The target was a bacterial protein annotated as a putative pre-16S rRNA nuclease. The site addressed here covered a stretch of beta strands, with flanking helices and nearby loops, and the binder was a 117-residue nanobody.

Target sequence: MSKLLGIDYGQAKCGLALADSDVKTAVPLDVVSLNDLGFQPKADQPLAGRIKDLIESEEIEKIVVGLPLGLDGRETAQTKEVREFIKNLKLKTDIEIVAEDERLTTAQAKRSGHDDAVAAMYILQSYLDKLNKKHKDNQ

Starting nanobody: QVQLQESGGGLVQAGGSLRLSCKASGITLGGFSTTWYRQAPGKERELVALIMSSRSTYTVDSVKGRFTISRDNVQNTVYLEMNNLKPEDTAVYYCNAVDYRTFRMYWGQGTQVTVSS

Folding the sequences together gives this model.
């Protein structure tokens, strides 16, 4: 069963979410530091090693990364950081990576508190909802 | 071999309380988040609450202040304390966990909560 990984990228920590492609429901995984996303061979934290293994295992068919645009849709410094993260991730994997506009989902996460894993879940769920609507429209 | 088993559901009058349990076997809860979802008839499954590996918690606005999630690592069980229940809380409640060793996602079979007015 293939999986989709949702990422809410941040300078200090990232939120992670997961979905099975067949279930169409995103669930929050956890919050990890950037060093824990598995790009360092000797990360000692079990979560970091497991996320790297997940990305490298080819069980992930798609990675959805939240793109924090400004309210007017212009790029900010954080937007550029996320794009650099995506660029570097593309150098390390052939997995399809999609940038998802956070403006459509950010209000839900902000109203519900400050949990990066929940933000990642809403980012991933927003993408899944669009995918389901597009599939239904093309049938 | 891996099982998530929900219990504690039932019929309760509005304003009442229930405690749901999600007991895991074959995996250890706490490596990743453990999450409660619910699904009312004709509706999509929706997030209710989660507890992270750090024990940090989150609940959605519609249940904030009424529902509390917690984890007992000794019993390998996650709880959902539901207070001041309302008819709109009526749903099948599911727990979800991901095995941090295999990244396999598991859902329980669900427990019915029915809140009568």
């Amino acid at each position: 069963m293939s999986k989709l990984l949702g990422i809410d990228y941040g300078q200090a920590k990232c939120g992670l979410a997961l979905a099975d492609s067949d279930v169409k429901t995103a669930v929050p995984l956890d919050v990890v530091s950037l060093n824990d996303l598995g790009f360092q061979p000797k990360a000692d934290q079990p979560l970091a090693g497991r996320i790297k293994d997940l990305i490298e295992s080819e069980e992930i068919e798609k990675i959805v990364v939240g793109l924090p645009l400004g309210l007017d849709g212009r790029e900010t410094a954080q937007t550029k950081e996320v794009r650099e993260f995506i660029k570097n991730l593309k150098l390390k994997t052939d997995i399809e990576i999609v940038a998802e506009d956070e403006r459509l989902t950010t209000a839900q996460a902000k109203r519900s508190g400050h949990d990066d894993a929940v933000a990642a879940m809403y980012i991933l769920q927003s993408y899944l909802d669009k995918l389901n609507k597009k599939h239904k429209d093309n049938q | 071999q891996v099982q998530l088993q929900e219990s504690g559901g039932g019929l309760v009058q509005a304003g009442g309380s229930l405690r749901l349990s999600c007991k895991a076997s074959g995996i250890t809860l706490g490596g990743f988040s453990t999450t409660w979802y619910r699904q009312a008839p004709g509706k999509e499954r929706e997030l209710v609450a989660l507890i992270m590996s750090s024990r940090s918690t989150y609940t959605v606005d519609s249940v904030k202040g009424r529902f509390t999630i917690s984890r007992d690592n000794v019993q390998n069980t996650v709880y959902l304390e539901m207070n001041n229940l309302k008819p709109e809380d009526t749903a099948v409640y599911y727990c979800n966990a991901v095995d941090y060793r295999t990244f396999r996602m598991y859902w329980g079979q669900g427990t019915q909560v029915t809140v009568s007015s």

Numbering runs sequentially along each chain, not by an antibody scheme. However plausible they look, all the structures and binding effects below were computed, not measured.

In the starting model, the binder gathered around target residues T25 to D30. Binder Y37 and S33 hydrogen-bonded to the backbone of target A26 and L29, respectively. Binder T35 and L50 rested on target P28, while binder Y37, N96, M105 and W107 surrounded target V27. To one side, CDR3 reached the target helix bearing R50 and L54. To the other, binder L47 and Y58 met target V118. Each mutant was built on the best design so far, called the reference, and compared with it.

## Mutant 1: F103→L

F103→L was predicted to render the binder more potent at binding the target. In CDR3, phenylalanine had leaned on target R50, I51 and L54, all in one helix. Leucine kept L54 and traded the others for target L18, L29 and I60. The smaller, branched side chain probably settled more easily among the aliphatic residues between helix and strands. This mutant became the reference.

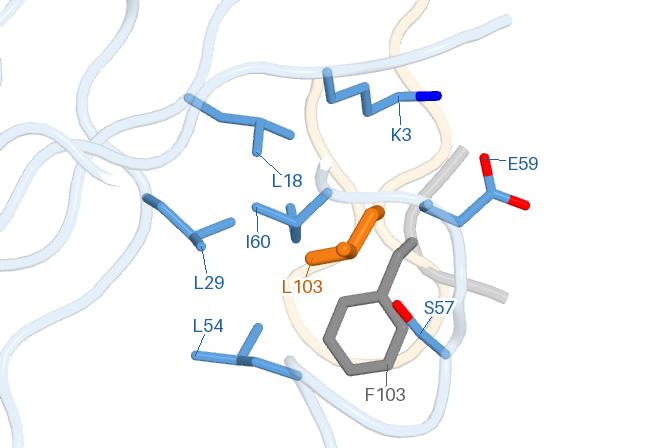
F103→L beside target L18, L29, L54 and I60, with the old side chain in gray, the new one in orange and target residues in blue. The close-ups each come from a single predicted structure, whose polar contacts are dashed; a bond that most other predictions lack is treated as absent in the text.

## Mutant 2: N96→F and M105→Y

N96→F with M105→Y likely made the nanobody a far looser binder than the reference. Both positions lie in CDR3, where N96 had grazed target V27 and M105 had covered target L18, A19 and V27. The mutant could not be placed reliably on the target, so its contacts were unknown. Two aromatic rings near V27 may have crowded the interface, though neither could be blamed alone. Both edits were dropped.

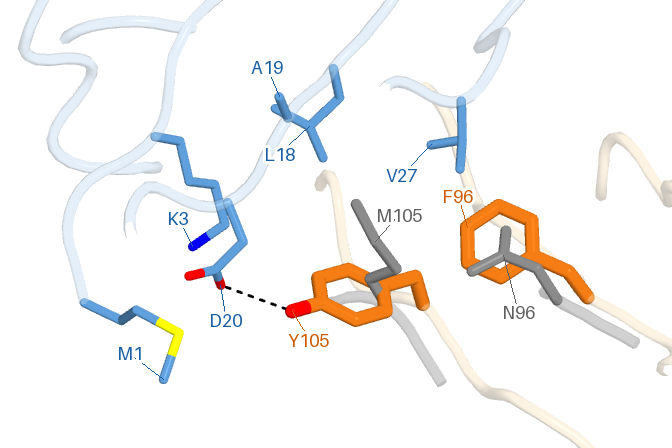
N96→F and M105→Y with target L18, A19, D20 and V27.

## Mutant 3: D99→W

For binding to the target, D99→W was computed to be strongly unfavorable. Aspartate and tryptophan alike only brushed target L29 from this CDR3 position. Elsewhere, binder D61 gained a salt bridge to target K110 and binder L103 met target E58, but the backbone of binder Y100 lost its hydrogen bond to target R50. The bulky ring may have shifted the loop without finding useful packing itself. The reference stood.

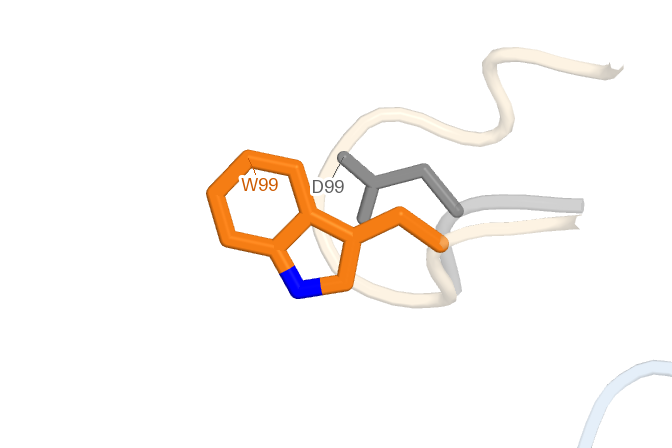
D99→W, with no target residue near enough to be drawn.

## Mutant 4: L103→Y

L103→Y seemed to diminish predicted affinity. Tyrosine retained leucine's contacts with target L18, L29 and L54 but lost I60. With phenylalanine also outperformed here, the likely lesson was that this hydrophobic patch suited leucine's shape better than a flat aromatic ring. Leucine stayed.

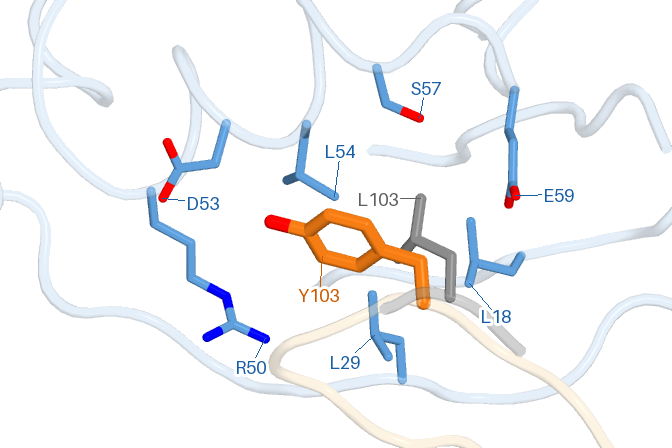
L103→Y among target L18, L29, R50 and L54.

## Mutant 5: V98→A and M105→Q

With V98→A and M105→Q, the modelled complex held together more tightly than the reference. Valine had pressed against target L29, whereas alanine only skimmed V27, P28 and L29. Glutamine kept methionine's contact with target L18, gave up A19 and V27, and hydrogen-bonded to D20, a natural partner for an amide.

The neighbors adjusted too. Binder M52 gained contact with target V31, and binder Y100 with target R50. Binder L103 left target L18 and L29 but made a backbone hydrogen bond to target K3. The new polar bonds or a reseated CDR3 could have explained the gain, and both edits were carried forward.

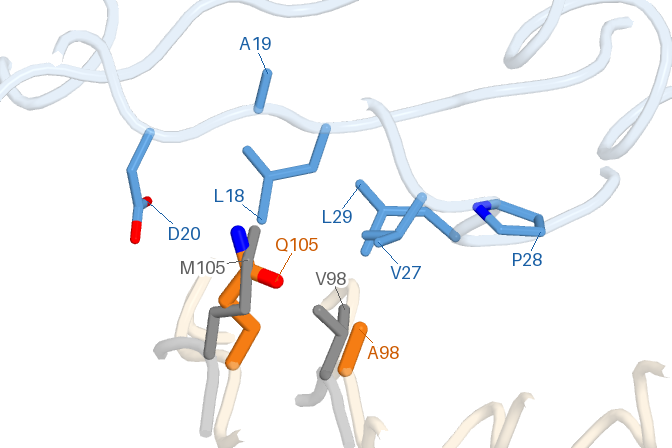
V98→A and M105→Q near target L18, D20, V27 and L29.

## Mutant 6: N96→T

N96→T left the binder less potent at binding the target in the prediction. In the reference, asparagine lay against target V27. Threonine hardly reached it, and binder M52 also lost target V31. The shorter, beta-branched side chain apparently filled this space less well, and N96 was retained.

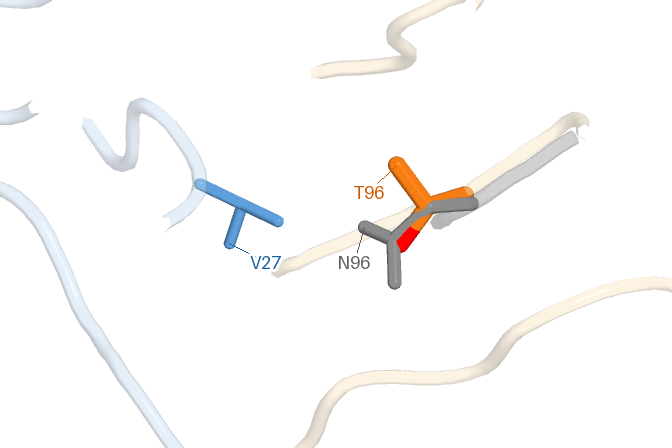
N96→T next to target V27.

## Mutant 7: S33→D and Y100→W

S33→D and Y100→W together were expected to give a much looser binder than the reference. In CDR1, serine's hydrogen bond to the backbone of target L29 disappeared, leaving aspartate in marginal contact with L29 and D30. Aspartate cannot donate a hydrogen bond as serine does, and its charge may have been unwelcome near target D30.

In CDR3, tryptophan kept target L29 and D30 but lost both the packing and the backbone hydrogen bond that Y100 had made with target R50. Binder M52 also parted from target V31. Either edit could have done the damage, and neither was kept.

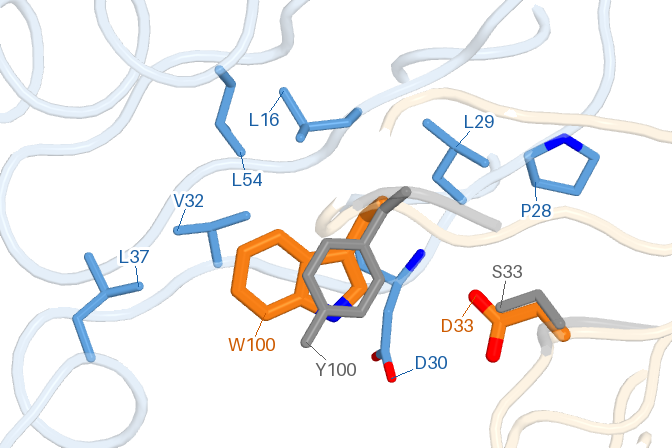
S33→D and Y100→W with target P28, L29, D30 and V32.

## Mutant 8: Y58→Q, A98→I and T102→Y

The combination of Y58→Q, A98→I and T102→Y was predicted to be highly unfavorable for binding. Beforehand, Y58 in CDR2 had rested on target V118. In CDR3, A98 had lightly touched target V27 through L29, and T102 had just reached target E59. No trustworthy arrangement of the complex emerged afterward. Enlarging two CDR3 residues might have disrupted the fit, but contacts could not establish a cause. The set was discarded.

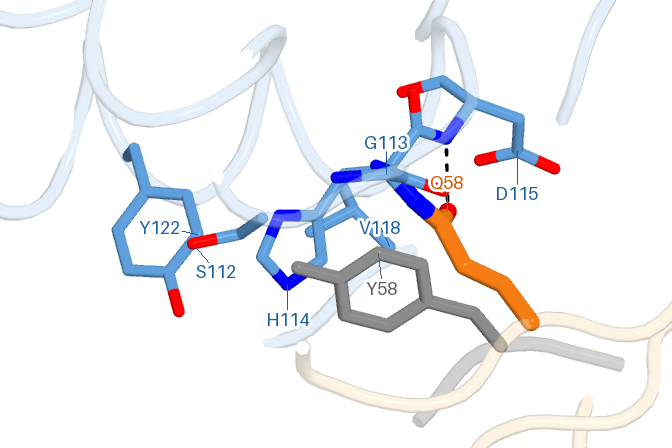
Y58→Q near target G113, H114, D115 and V118.

## Mutant 9: M52→P and Y58→R

M52→P with Y58→R appeared to cut modelled affinity sharply. Methionine had lain across target D30 and V31, while proline scarcely met D30. Arginine exchanged tyrosine's contact with target V118 for a salt bridge to target D115. That attractive pairing was evidently not enough, perhaps because packing was lost or because proline constrained the CDR2 backbone. The reference was unchanged.

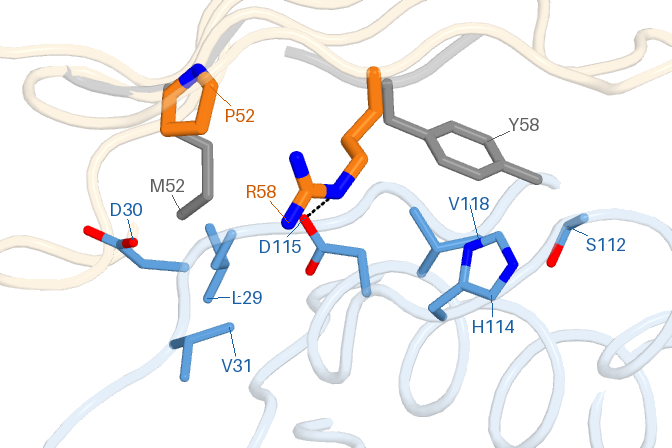
M52→P and Y58→R alongside target D30, V31, D115 and V118.

## Mutant 10: G31→T, M52→H and D99→S

The mutant carrying G31→T, M52→H and D99→S formed a tighter predicted complex than the reference. Histidine kept methionine's contact with target D30, lost V31 and added a hydrogen bond to target D115. Position 31 in CDR1 had no consistent target contact before or after, and serine at 99 brushed target L29 just as aspartate had.

A ring able to donate a hydrogen bond plausibly suited the space between two acidic residues, although histidine's contribution was never isolated. The gain came even though binder R101 now sat near the similarly charged target R50. All three edits entered the reference.

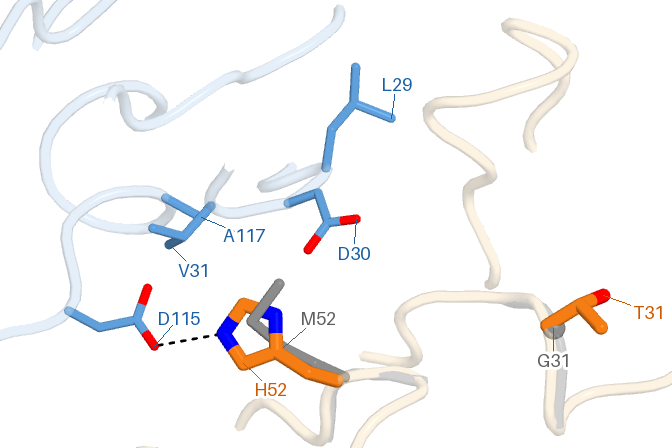
M52→H and G31→T with target D30, V31 and D115.

## Mutant 11: L50→F

L50→F rendered the binder neither more nor less potent in computed binding. Leucine in CDR2 had touched target P28, and phenylalanine extended that to D115, A117 and V118. Binder L47 also gained target P28, while binder Y58 lost target G113 and binder R101 moved away from target R50. Broader contact brought no clear advantage, so leucine remained.

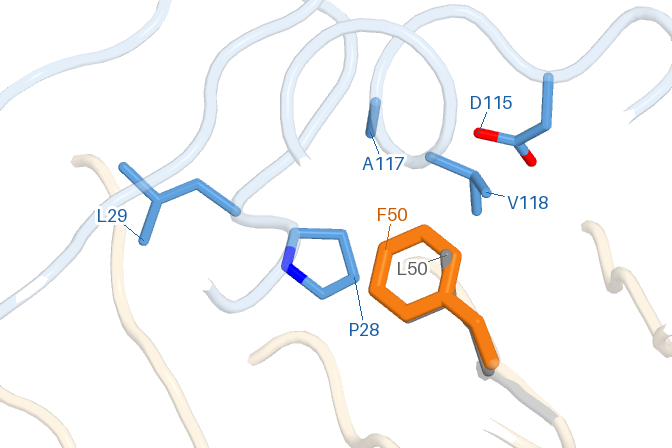
L50→F beside target P28, D115, A117 and V118.

## Mutant 12: L50→M and Y58→N

L50→M plus Y58→N likely made the binder neither tighter nor looser than the reference. Methionine held target P28 and added A117. Asparagine kept target D115 but gave up tyrosine's contacts with G113 and V118. Again binder L47 reached target P28, and binder R101 drew away from target R50. The changes may have cancelled out or each mattered little, and neither was adopted.

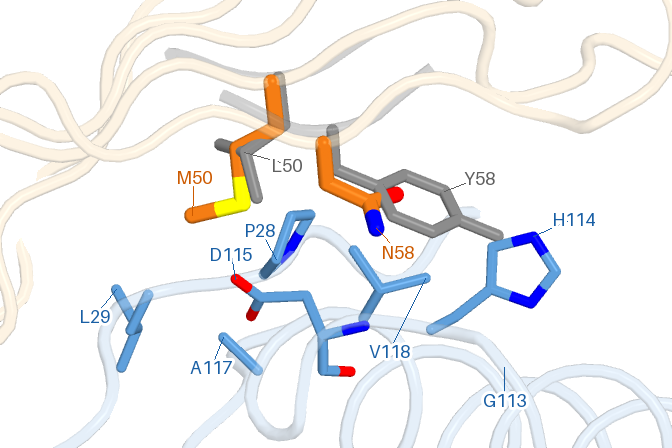
L50→M and Y58→N among target P28, G113, D115, A117 and V118.

## Mutant 13: Y58→F and Y100→H

Y58→F and Y100→H had essentially no predicted effect on binding. Phenylalanine preserved contact with target D115 and V118 but not G113, suggesting that the tyrosine hydroxyl was dispensable. Histidine kept target D30 and V32 and lost L16, L29 and R50, but its new hydrogen bond to D30 may have compensated. Binder L103 additionally touched target I55. The reference kept both tyrosines.

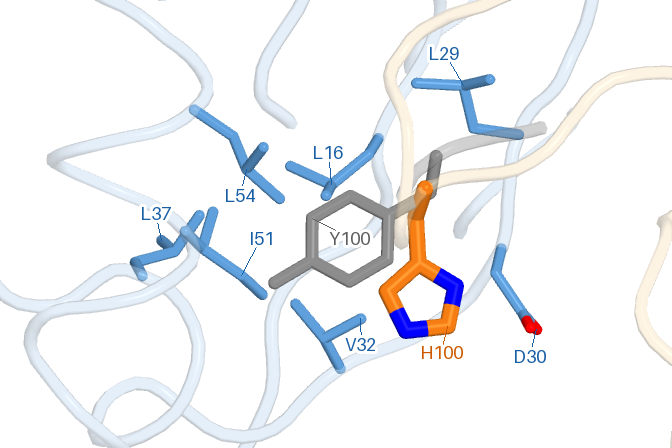
Y100→H near target L16, L29, D30 and V32.

## Mutant 14: Y58→D and R104→K

Y58→D with R104→K seemed to leave computed affinity intact. Aspartate lost target G113, kept V118, and hydrogen-bonded to target H114 and the backbone of D115. Those bonds perhaps offset its proximity to the negative charge of D115. In CDR3, arginine had formed a salt bridge with target E59 while lying near the positive target K3. Lysine made no lasting contact, removing an attraction and a repulsion together. Neither edit was carried forward.

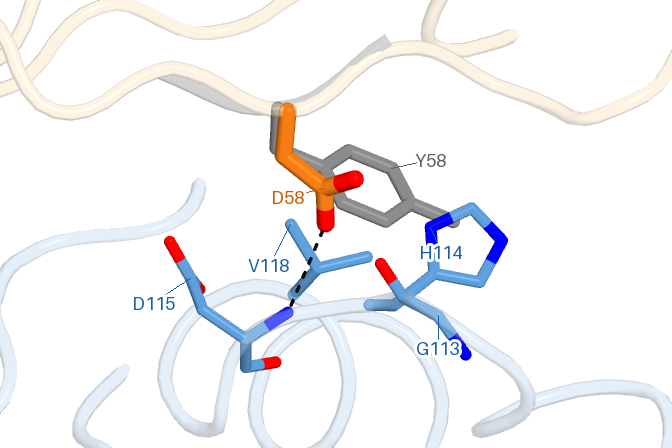
Y58→D with target G113, H114, D115 and V118.

## Mutant 15: S33→N, L50→W and S99→G

With S33→N, L50→W and S99→G, the complex was predicted to be far less tight than the reference. Asparagine preserved the hydrogen bond to the backbone of target L29, and glycine, like serine, only grazed that residue. Tryptophan spread from target P28 onto D115, A117 and V118, and binder L47 gained P28, much as with phenylalanine at 50.

This time, however, binder T35 lost target P28 and binder H52 lost its hydrogen bond to target D115. The larger ring may have displaced its neighbors, though asparagine's extra bulk or glycine's flexibility could also have contributed. The edits were dropped.

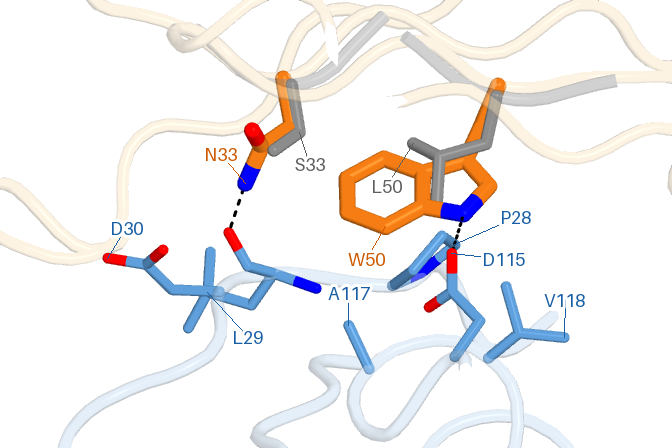
L50→W and S33→N beside target P28, L29, D115, A117 and V118.

## Mutant 16: Y100→V and R101→M

Y100→V and R101→M left the binder's expected potency about the same. Tyrosine had spanned target L16, L29, D30, V32 and R50, whereas valine reached only D30. Methionine made glancing contact with target L47, R50 and L54, and removed the positive charge beside R50. Relief of that repulsion might have balanced the lost packing, but the edits were not tested separately. The reference held.

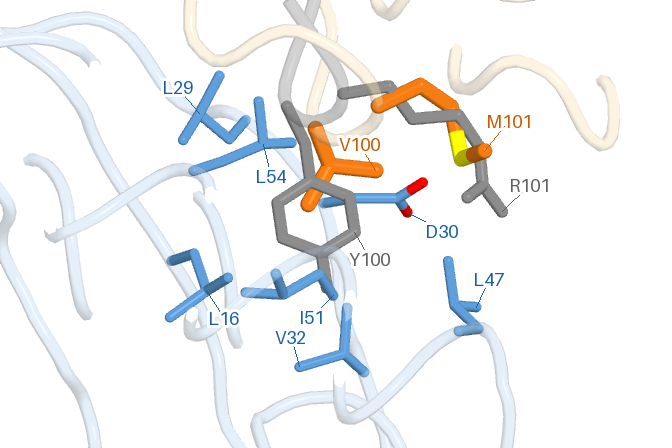
Y100→V and R101→M with target L16, L29, D30, V32, L47 and L54.

## Mutant 17: T35→E and L103→I

T35→E together with L103→I likely produced a much looser binder than the reference. T35 in CDR1 had sat on target P28. Binder L103 had contacted target K3, L54 and I60, with a backbone hydrogen bond to K3. The mutant's position on the target was too uncertain to read new contacts. Burying a longer, charged side chain against proline could have been costly, as could isoleucine's different branching. Neither edit was kept.

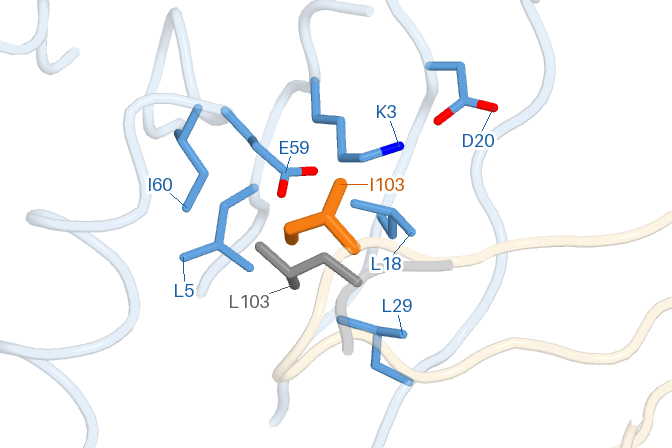
L103→I, with the mutant laid onto the reference's pose, near target K3, L18, L29 and I60.

## The final design

The best design overall was mutant 10, which carried G31→T, M52→H, V98→A, D99→S, F103→L and M105→Q. It was predicted to bind far better than the starting nanobody, and its interface was modelled with confidence.

Final nanobody: QVQLQESGGGLVQAGGSLRLSCKASGITLGTFSTTWYRQAPGKERELVALIHSSRSTYTVDSVKGRFTISRDNVQNTVYLEMNNLKPEDTAVYYCNAASYRTLRQYWGQGTQVTVSS

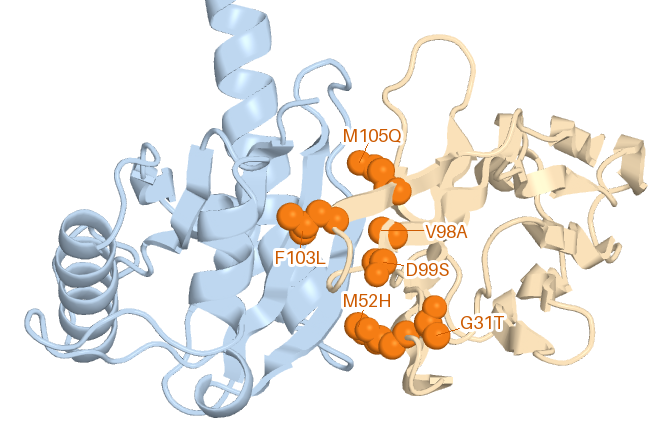
The whole final complex, with the target in pale blue, the binder in pale orange and side chains that differ from the start as orange spheres.

## What this target wants

The predictions favored keeping a close fit around target T25 to L29. Binder S33 and Y37 supplied hydrogen bonds to the target backbone, binder T35 and L50 covered target P28, and binder Y37, N96 and W107 enclosed target V27. Binder L47 added hydrophobic contact with target V118 and M121, although the framework contacts were never tested by an edit.

The clearest preferences were in CDR3: leucine over an aromatic ring at 103, asparagine over threonine at 96, and no tryptophan at 99. Alanine at 98 and glutamine at 105, facing target D20, were favored as a pair. Histidine at 52, between target D30 and D115, was favored in company with binder T31 and S99.

Other binder positions appeared more forgiving. Position 50 accepted phenylalanine or methionine, 58 accepted phenylalanine, asparagine or aspartate, and 100 accepted histidine or valine, mostly alongside other edits and without predicted gain. The predictions disfavored combinations that put acidic residues at 33 or 35, proline at 52, tryptophan at 50 or 100, or extra bulk at 96, 98 and 105. Overall, they favored modestly sized side chains over the target's hydrophobic strands and hydrogen-bond donors beside its aspartates.